Nanobody substitutions against a Micrococcaceae ATP/GTP-binding protein

The target is an ATP/GTP-binding protein from Micrococcaceae.

Target sequence: MTPGQAAAALIKTFQLKGVEIGSTTEESGKGAVGLPVWLWVKNQGDTLAWGPYVKTATLGGVTVTATARVVNVAYSMGDGQTVVCSNPGTVYLEGNGNTDSPTCGYRYATMSPSNGAQPYTITATSNWEVAWTATGGAGGAIGTTTQGQMQARIGELQSVNVDR

Starting binder, a nanobody numbered sequentially along its chain: QVQLVESGGGMVQPGGSLRLSCAASGFTFRNFAMSWVRRAPGKGPEWVSTIDSITDRPSYADSVKGRFTISRDNAKNTLYLQMNSLKPEDTALYYCATWGFISGRFTLHWGQGTQVTVSS

Here is the predicted structure of the unmutated complex.
């Protein structure tokens, strides 16, 4: 078994997970055109969802160590736009107010279908790099993906404004 | 050097079908997830579909689910997109793309694109 064949066999055992999307639209169940949307990875503490995930095995006399890491998350926002974030995003907290995310955010320009009554589907694709090394100095990388989804309703600003 | 060459675009009436191909070279094709991305006139890039390297699991944007089918042939280093029930809003320049650690960098690679035009 070549080092590359051993690495591929090991990496097939990983069962990497998709992201659980965090979003400011999730808290209220609604967003609005022009309001900041914060995006983050709720399960970033799970190494199978964000990395680094490391596994070592000996296969056919070859010892391989492979490390999987998310390089970025590409968010298809459901409106035809994509946001690429090379970080896990920032969890929105009550004190943040009506500000853009410092790390991973978006603002919709268009209501979701039926004037906001139907949702956009947001699909997060995690782009993984799995870097491997083997005894004898061989090494390489494999690129793979995982996905997660959420729904977001985006209406007019007036429909989501709430007086104190 | 990484090369991705798309083909199979053309003009078709609404309801018609096209099959896109992407010939890949300069990297170990089977080791990388592959995507289709499209750019409609006056719009930014829109993700269409991805097929994974490890599981061969496909995924699709909602706008194309049920109409488009992504597939790959690792023996021929070729990615495909079967597009059925085409609509005018599918008109775009279609790119195949991959994120890869190639030549010491993890970067986005994509081709020149193939034009799909859906009109009466």
């Amino acid at each position: 078994m070549t080092p590359g064949q051993a690495a591929a066999a090991l990496i097939k055992t990983f069962q990497l997970k998709g992201v659980e999307i965090g979003s400011t639209t999730e808290e209220s169940g609604k967003g609005a055109v022009g309001l900041p949307v914060w995006l983050w990875v709720k399960n970033q503490g799970d190494t199978l969802a964000w990395g680094p995930y490391v596994k070592t095995a000996t296969l056919g006399g070859v010892t391989v160590t492979a490390t999987a890491r998310v390089v970025n998350v590409a968010y298809s926002m459901g409106d035809g736009q994509t946001v690429v974030c090379s970080n896990p995003g920032t969890v929105y907290l009550e004190g943040n107010g009506n500000t853009d995310s410092p790390t991973c955010g978006y603002r919709y320009a268009t209501m979701s279908p039926s004037n906001g009554a139907q949702p956009y589907t947001i699909t997060a694709t995690s782009n993984w790099e799995v870097a491997w090394t083997a005894t004898g100095g061989a090494g390489g990388a494999i690129g793979t993906t995982t996905q997660g989804q959420m729904q977001a309703r985006i209406g007019e600003l007036q429909s989501v404004n709430v007086d104190r | 050097q990484v090369q991705l060459v798309e083909s199979g675009g053309g003009m078709v009436q609404p309801g018609g079908s096209l099959r896109l191909s992407c010939a890949a070279s300069g990297f170990t094709f089977r080791n990388f997830a592959m995507s289709w991305v499209r750019r409609a006139p006056g719009k930014g890039p829109e993700w269409v579909s991805t097929i994974d390297s490890i599981t061969d699991r496909p995924s699709y944007a909602d706008s194309v689910k049920g109409r488009f089918t992504i597939s790959r042939d690792n023996a021929k280093n070729t990615l495909y997109l079967q597009m059925n029930s085409l609509k005018p809003e599918d008109t775009a320049l279609y790119y195949c793309a991959t994120w890869g650690f190639i030549s010491g960098r993890f970067t986005l690679h994509w081709g020149q694109g193939t034009q799909v035009t859906v009109s009466s």

All structures and outcomes here are computed predictions, and none comes from a measurement.

Step 1. The starting binder is the parent, meaning the best design so far. Its Ile54, in the CDR2 loop, rests against target Ile11, Lys12, Ile142 and Thr144. Would you expect Ile54Tyr to loosen its hold? Result: Yes, the predicted hold loosens greatly, and Ile54 stays. The variant has no reliable placement on the target, but a tyrosine ring is probably too large for this mostly nonpolar niche.

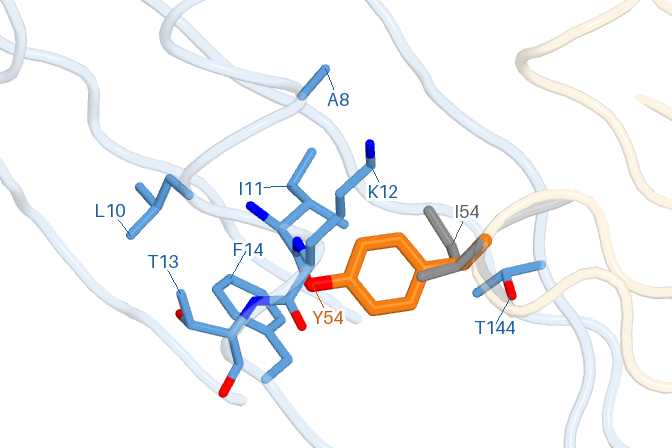
Ile54Tyr laid onto the parent's pose near target Ile11, Lys12 and Thr144, with the old side chain gray, the new one orange and target residues blue. The close-ups each come from a single predicted structure, whose polar contacts are dashed; the text follows the consensus of the predictions, so the two can differ.

Step 2. Binder Phe106, in CDR3, lies against target Val71 and Glu129. What consequence does Phe106Arg have for predicted binding? Result: Modelled binding becomes weaker, so the parent stands. Arginine could in principle pair with Glu129, but its contacts are uncertain. Any such attraction seems not to repay the loss of a flat, nonpolar ring against Val71.

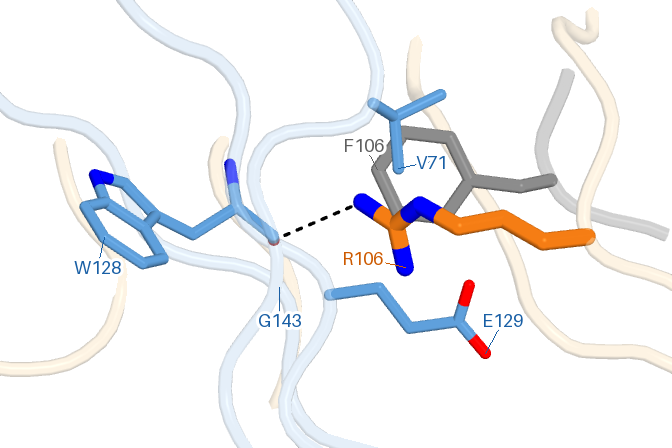
Phe106Arg beside target Val71, Trp128 and Glu129.

Step 3. In CDR1, the backbone of binder Ala33 hydrogen-bonds to that of target Gly143. Is Ala33His predicted to make the nanobody bind better? Result: No, it is predicted to bind far worse and is dropped. No dependable bound structure emerges. Paired backbones must lie close together, and a bulky ring in place of a methyl group may push them apart.

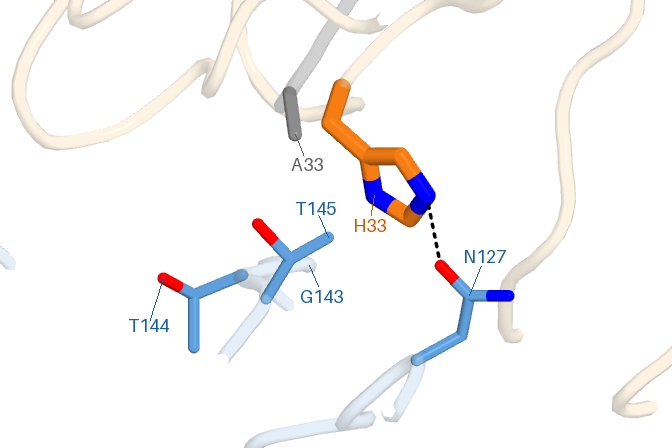
Ala33His with target Asn127, Gly143, Thr144 and Thr145.

Step 4. Binder Ile54 touches both the target helix bearing Ile11 and Lys12 and the strand bearing Ile142 and Thr144. Does the modelled Ile54His variant hold on more tightly? Result: Seemingly not; its predicted grip loosens sharply, and isoleucine remains. Histidine cannot be placed with confidence. Like tyrosine it is flat and carries polar atoms, which suggests that this niche prefers a branched hydrocarbon.

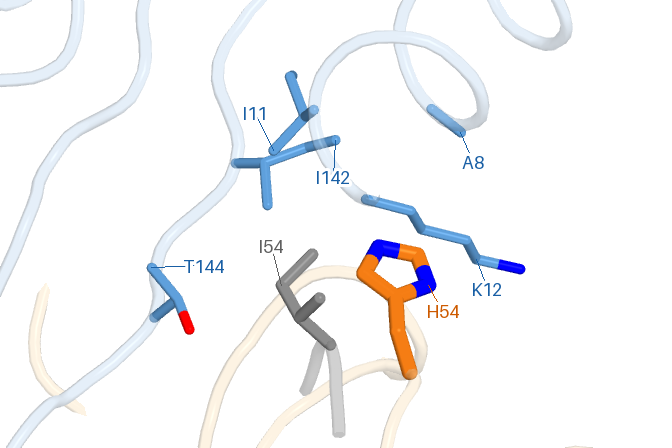
Ile54His overlaid on the parent's pose among target Ile11, Lys12, Ile142 and Thr144.

Step 5. Binder Trp99, in CDR3, leans on target Asn72 and Asn127. Would you expect Trp99Lys to loosen the hold? Result: Yes, the computed hold is much looser, and the parent is kept. Where the lysine would sit is unclear. A thin, flexible, charged chain probably cannot cover the strand surface as the broad indole ring does.

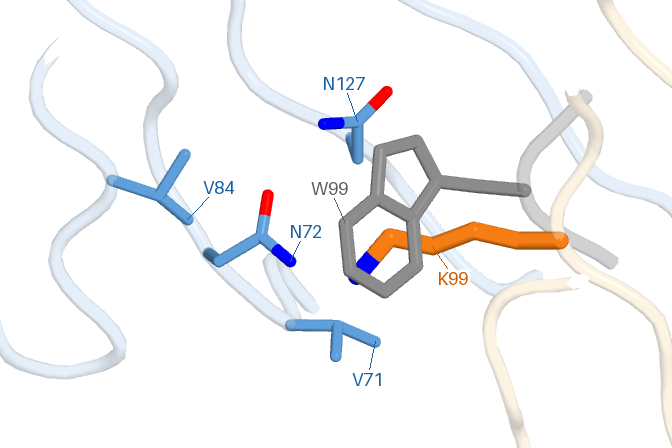
Trp99Lys with target Val71, Asn72, Val84 and Asn127.

Step 6. Binder Ser59, in CDR2, hydrogen-bonds to target Gln147. What does Ser59His do to modelled binding? Result: Predicted binding becomes much weaker, so serine stays. The modelling settles on no trustworthy arrangement. Histidine can also form hydrogen bonds, but its polar atoms sit farther from the backbone and may overshoot a partner that serine reaches comfortably.

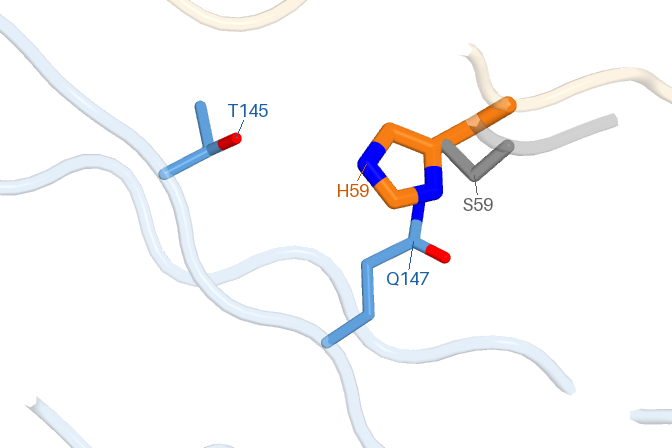
Ser59His near target Thr145 and Gln147.

Step 7. Phe106Tyr adds a hydroxyl to the binder ring that meets target Val71 and Glu129. Does it improve predicted binding? Result: No, the variant is predicted to bind far worse and is set aside. Its contacts are unresolved. The hydroxyl may lack room, or may be shielded from water without finding a hydrogen-bond partner.

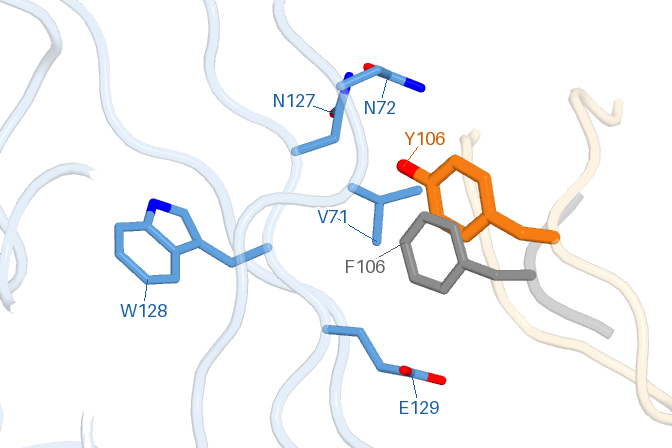
Phe106Tyr with target Val71, Asn72, Asn127 and Glu129.

Step 8. Ser59Thr keeps a hydroxyl where the binder hydrogen-bonds to target Gln147, and adds a methyl group. Is this variant expected to hold on more tightly? Result: Seemingly not; its modelled grip loosens, though less than with histidine, and Ser59 remains. With the pose in doubt, the bond's fate is unknown. The extra methyl may crowd the site or turn the hydroxyl away.

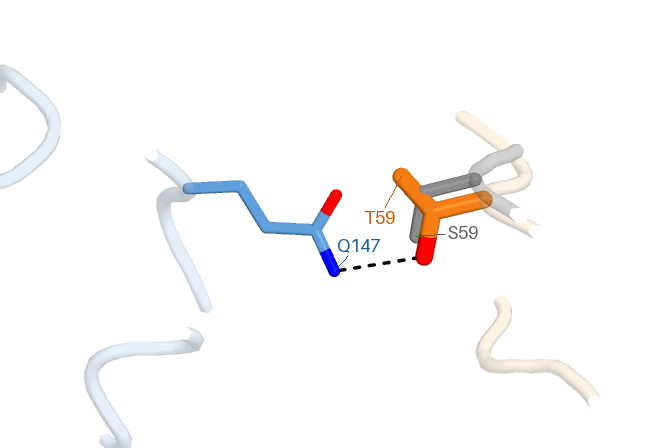
Ser59Thr beside target Gln147.

Step 9. Binder Asp52, in CDR2, sits against target Thr144 and hydrogen-bonds to Thr144 and Thr145, including the latter's backbone. Would you expect Asp52Ser to loosen the hold? Result: Yes, the predicted hold loosens greatly, and aspartate is retained. No convincing complex is obtained. Serine is shorter and neutral, and its hydroxyl probably cannot replace the network organized by a carboxylate.

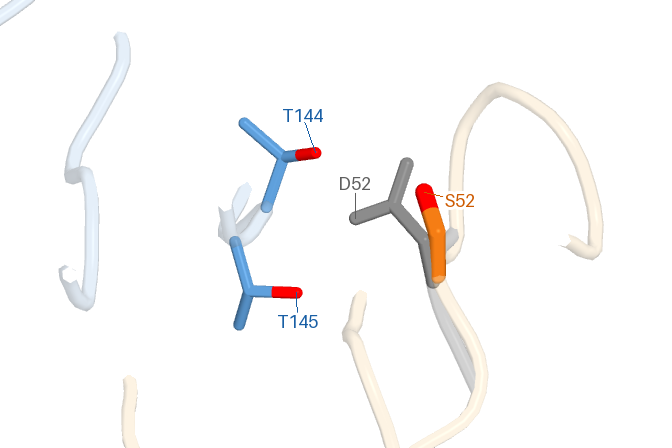
Asp52Ser laid onto the parent's pose beside target Thr144 and Thr145.

Step 10. Asp52His puts a ring in place of the binder carboxylate that bonds to target Thr144 and Thr145. What follows for computed binding? Result: It is predicted to become much weaker, leaving the parent unchanged. The new contacts cannot be assigned. Polarity alone appears insufficient here, perhaps because the threonines need acceptors positioned as aspartate's oxygens are.

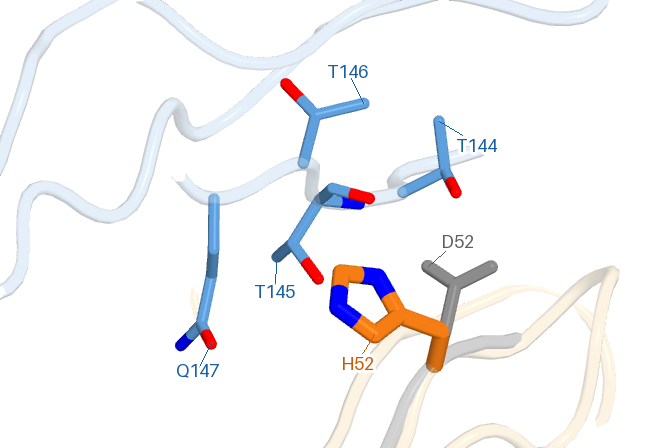
Asp52His overlaid on the parent's pose along target Thr144 to Gln147.

Step 11. Phe106His keeps an aromatic ring at the binder position touching target Val71 and Glu129. Is the nanobody predicted to bind better? Result: No, computed binding falls steeply, and Phe106 stays. This variant also lacks a reliable pose. Arginine, tyrosine and histidine all add polarity, so a nonpolar ring is plausibly what matters.

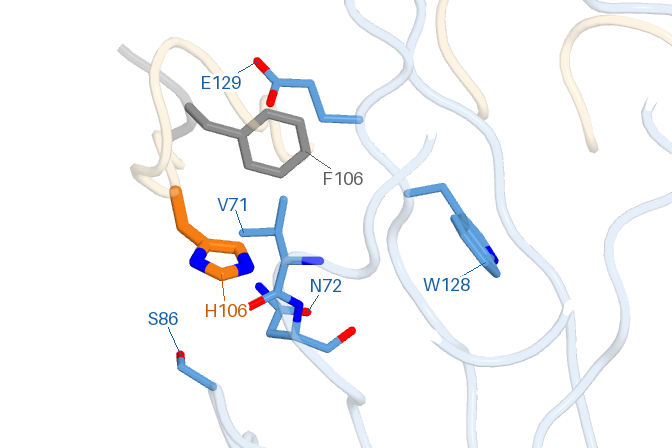
Phe106His laid onto the parent's pose near target Val71, Asn72 and Glu129.

Step 12. Binder Phe101, in CDR3, presses against target Glu129 and Ala141. Does the modelled Phe101Ser variant hold on more tightly? Result: Seemingly yes; its predicted grip is far tighter, and it becomes the parent. Ser101 gives up the Ala141 contact and hydrogen-bonds to Glu129, while binder Phe106 gains contact with target Asn127. A small hydrogen-bond donor probably suits the carboxylate better than a greasy ring does, and removing bulk may let the loop settle.

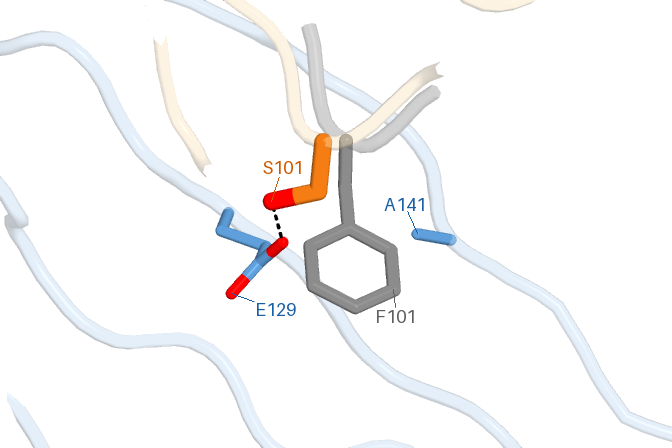
Phe101Ser with target Glu129 and Ala141.

Step 13. In the parent, now carrying Ser101, Phe32 of CDR1 lies over target Gly143. Would you expect Phe32Tyr to loosen the hold? Result: No, the predicted hold tightens, and the design with Tyr32 and Ser101 becomes the parent. Tyr32 covers Gly143 as phenylalanine does, with no new hydrogen bond to the target evident, so the contacts do not explain the gain.

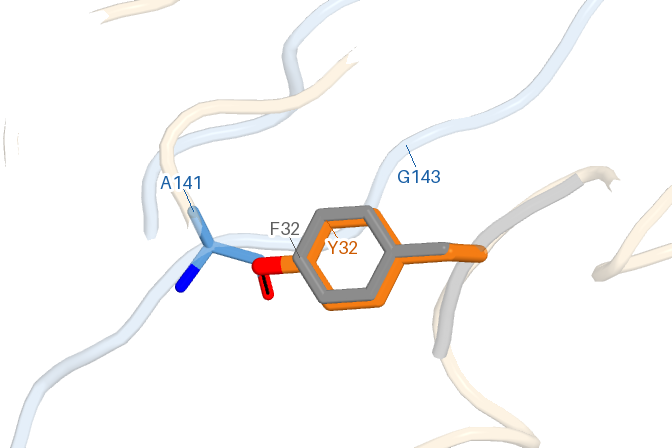
Phe32Tyr beside target Ala141 and Gly143.

Step 14. Binder Ser101 hydrogen-bonds to target Glu129. What consequence does Ser101Asp have for predicted binding? Result: Modelled binding becomes weaker, and Ser101 is kept. Asp101 places its negative charge close to that of Glu129. Trading a hydrogen-bond donor for a repelling carboxylate is the likely cost.

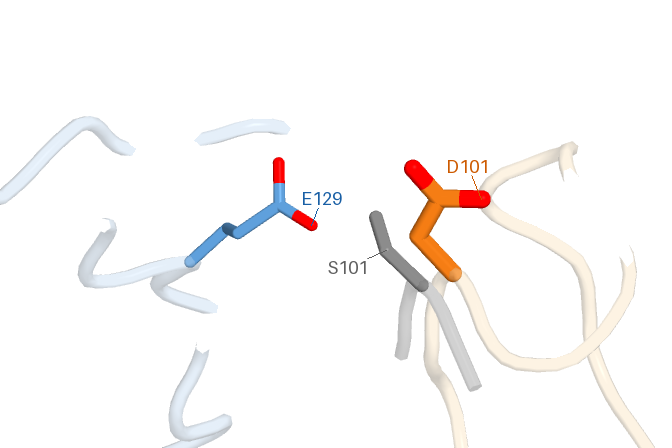
Ser101Asp next to target Glu129.

Step 15. The ring of binder Tyr32 rests on target Gly143. Does Tyr32Val improve computed binding? Result: No, the variant is predicted to bind far worse, so Tyr32 stays. Val32 only grazes Gly143. Glycine has no side chain to meet it halfway, and valine probably lacks the reach and flat face that let either aromatic residue cover this backbone.

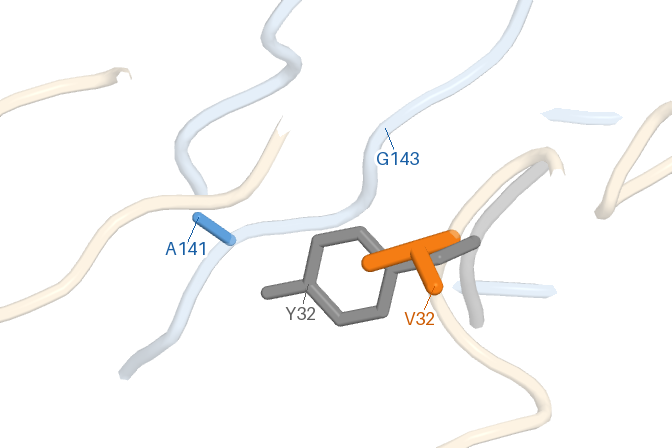
Tyr32Val near target Ala141 and Gly143.

Step 16. Binder Asp52 still hydrogen-bonds to target Thr144 and Thr145. Is the Asp52Leu variant expected to hold on more tightly? Result: Seemingly not; its predicted grip is far looser, and the parent stands. Its position on the target is uncertain. Leucine branches much as aspartate does, but its side chain cannot hydrogen-bond, which again points to the carboxylate as the important feature.

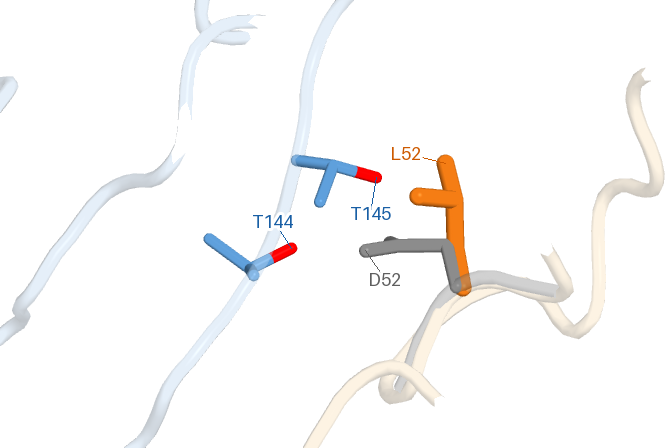
Asp52Leu overlaid on the parent's pose beside target Thr144 and Thr145.

The best design overall carries Phe32Tyr and Phe101Ser, and is predicted to bind far better than the starting nanobody.

Final sequence: QVQLVESGGGMVQPGGSLRLSCAASGFTFRNYAMSWVRRAPGKGPEWVSTIDSITDRPSYADSVKGRFTISRDNAKNTLYLQMNSLKPEDTALYYCATWGSISGRFTLHWGQGTQVTVSS

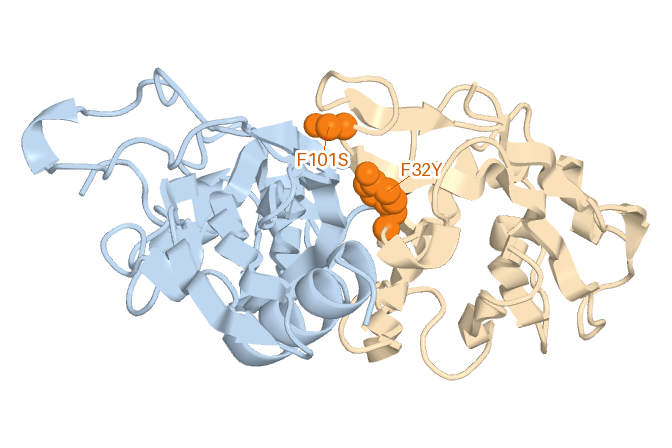
The whole final complex, with the target pale blue, the binder pale orange and the substituted side chains Tyr32 and Ser101 as orange spheres.

The predictions favor a binder that lies closely along the target strand around Gly143. Binder Asn31 and Ala33 pair with that glycine backbone to backbone, Ser53 also bonds to its backbone, and an aromatic ring at position 32, preferably tyrosine, covers it. Position 33 appears to need a small side chain. In CDR2, the favored residues are aspartate at 52 for target Thr144 and Thr145, isoleucine at 54 for the niche by target Ile11 and Ile142, and serine at 59 for target Gln147.

In CDR3, the predictions favor a small, neutral hydrogen-bond donor at 101, facing target Glu129, and large hydrophobic rings at 99 and 106. In the final model, Trp99 meets target Val84 and Asn127, and Phe106 meets target Val71, Asn127 and Glu129. The binder's framework adds contacts that no substitution tests: Glu46 with target Gly80, Trp47 with target Ser76 and Thr123, and Asp62 with target Thr121.

On the binder, the predictions argue against added bulk at 33 or 59, polar rings at 54, loss of the carboxylate at 52, loss of the ring at 32 or 99, added polarity at 106, and either a bulky nonpolar ring or a negative charge at 101.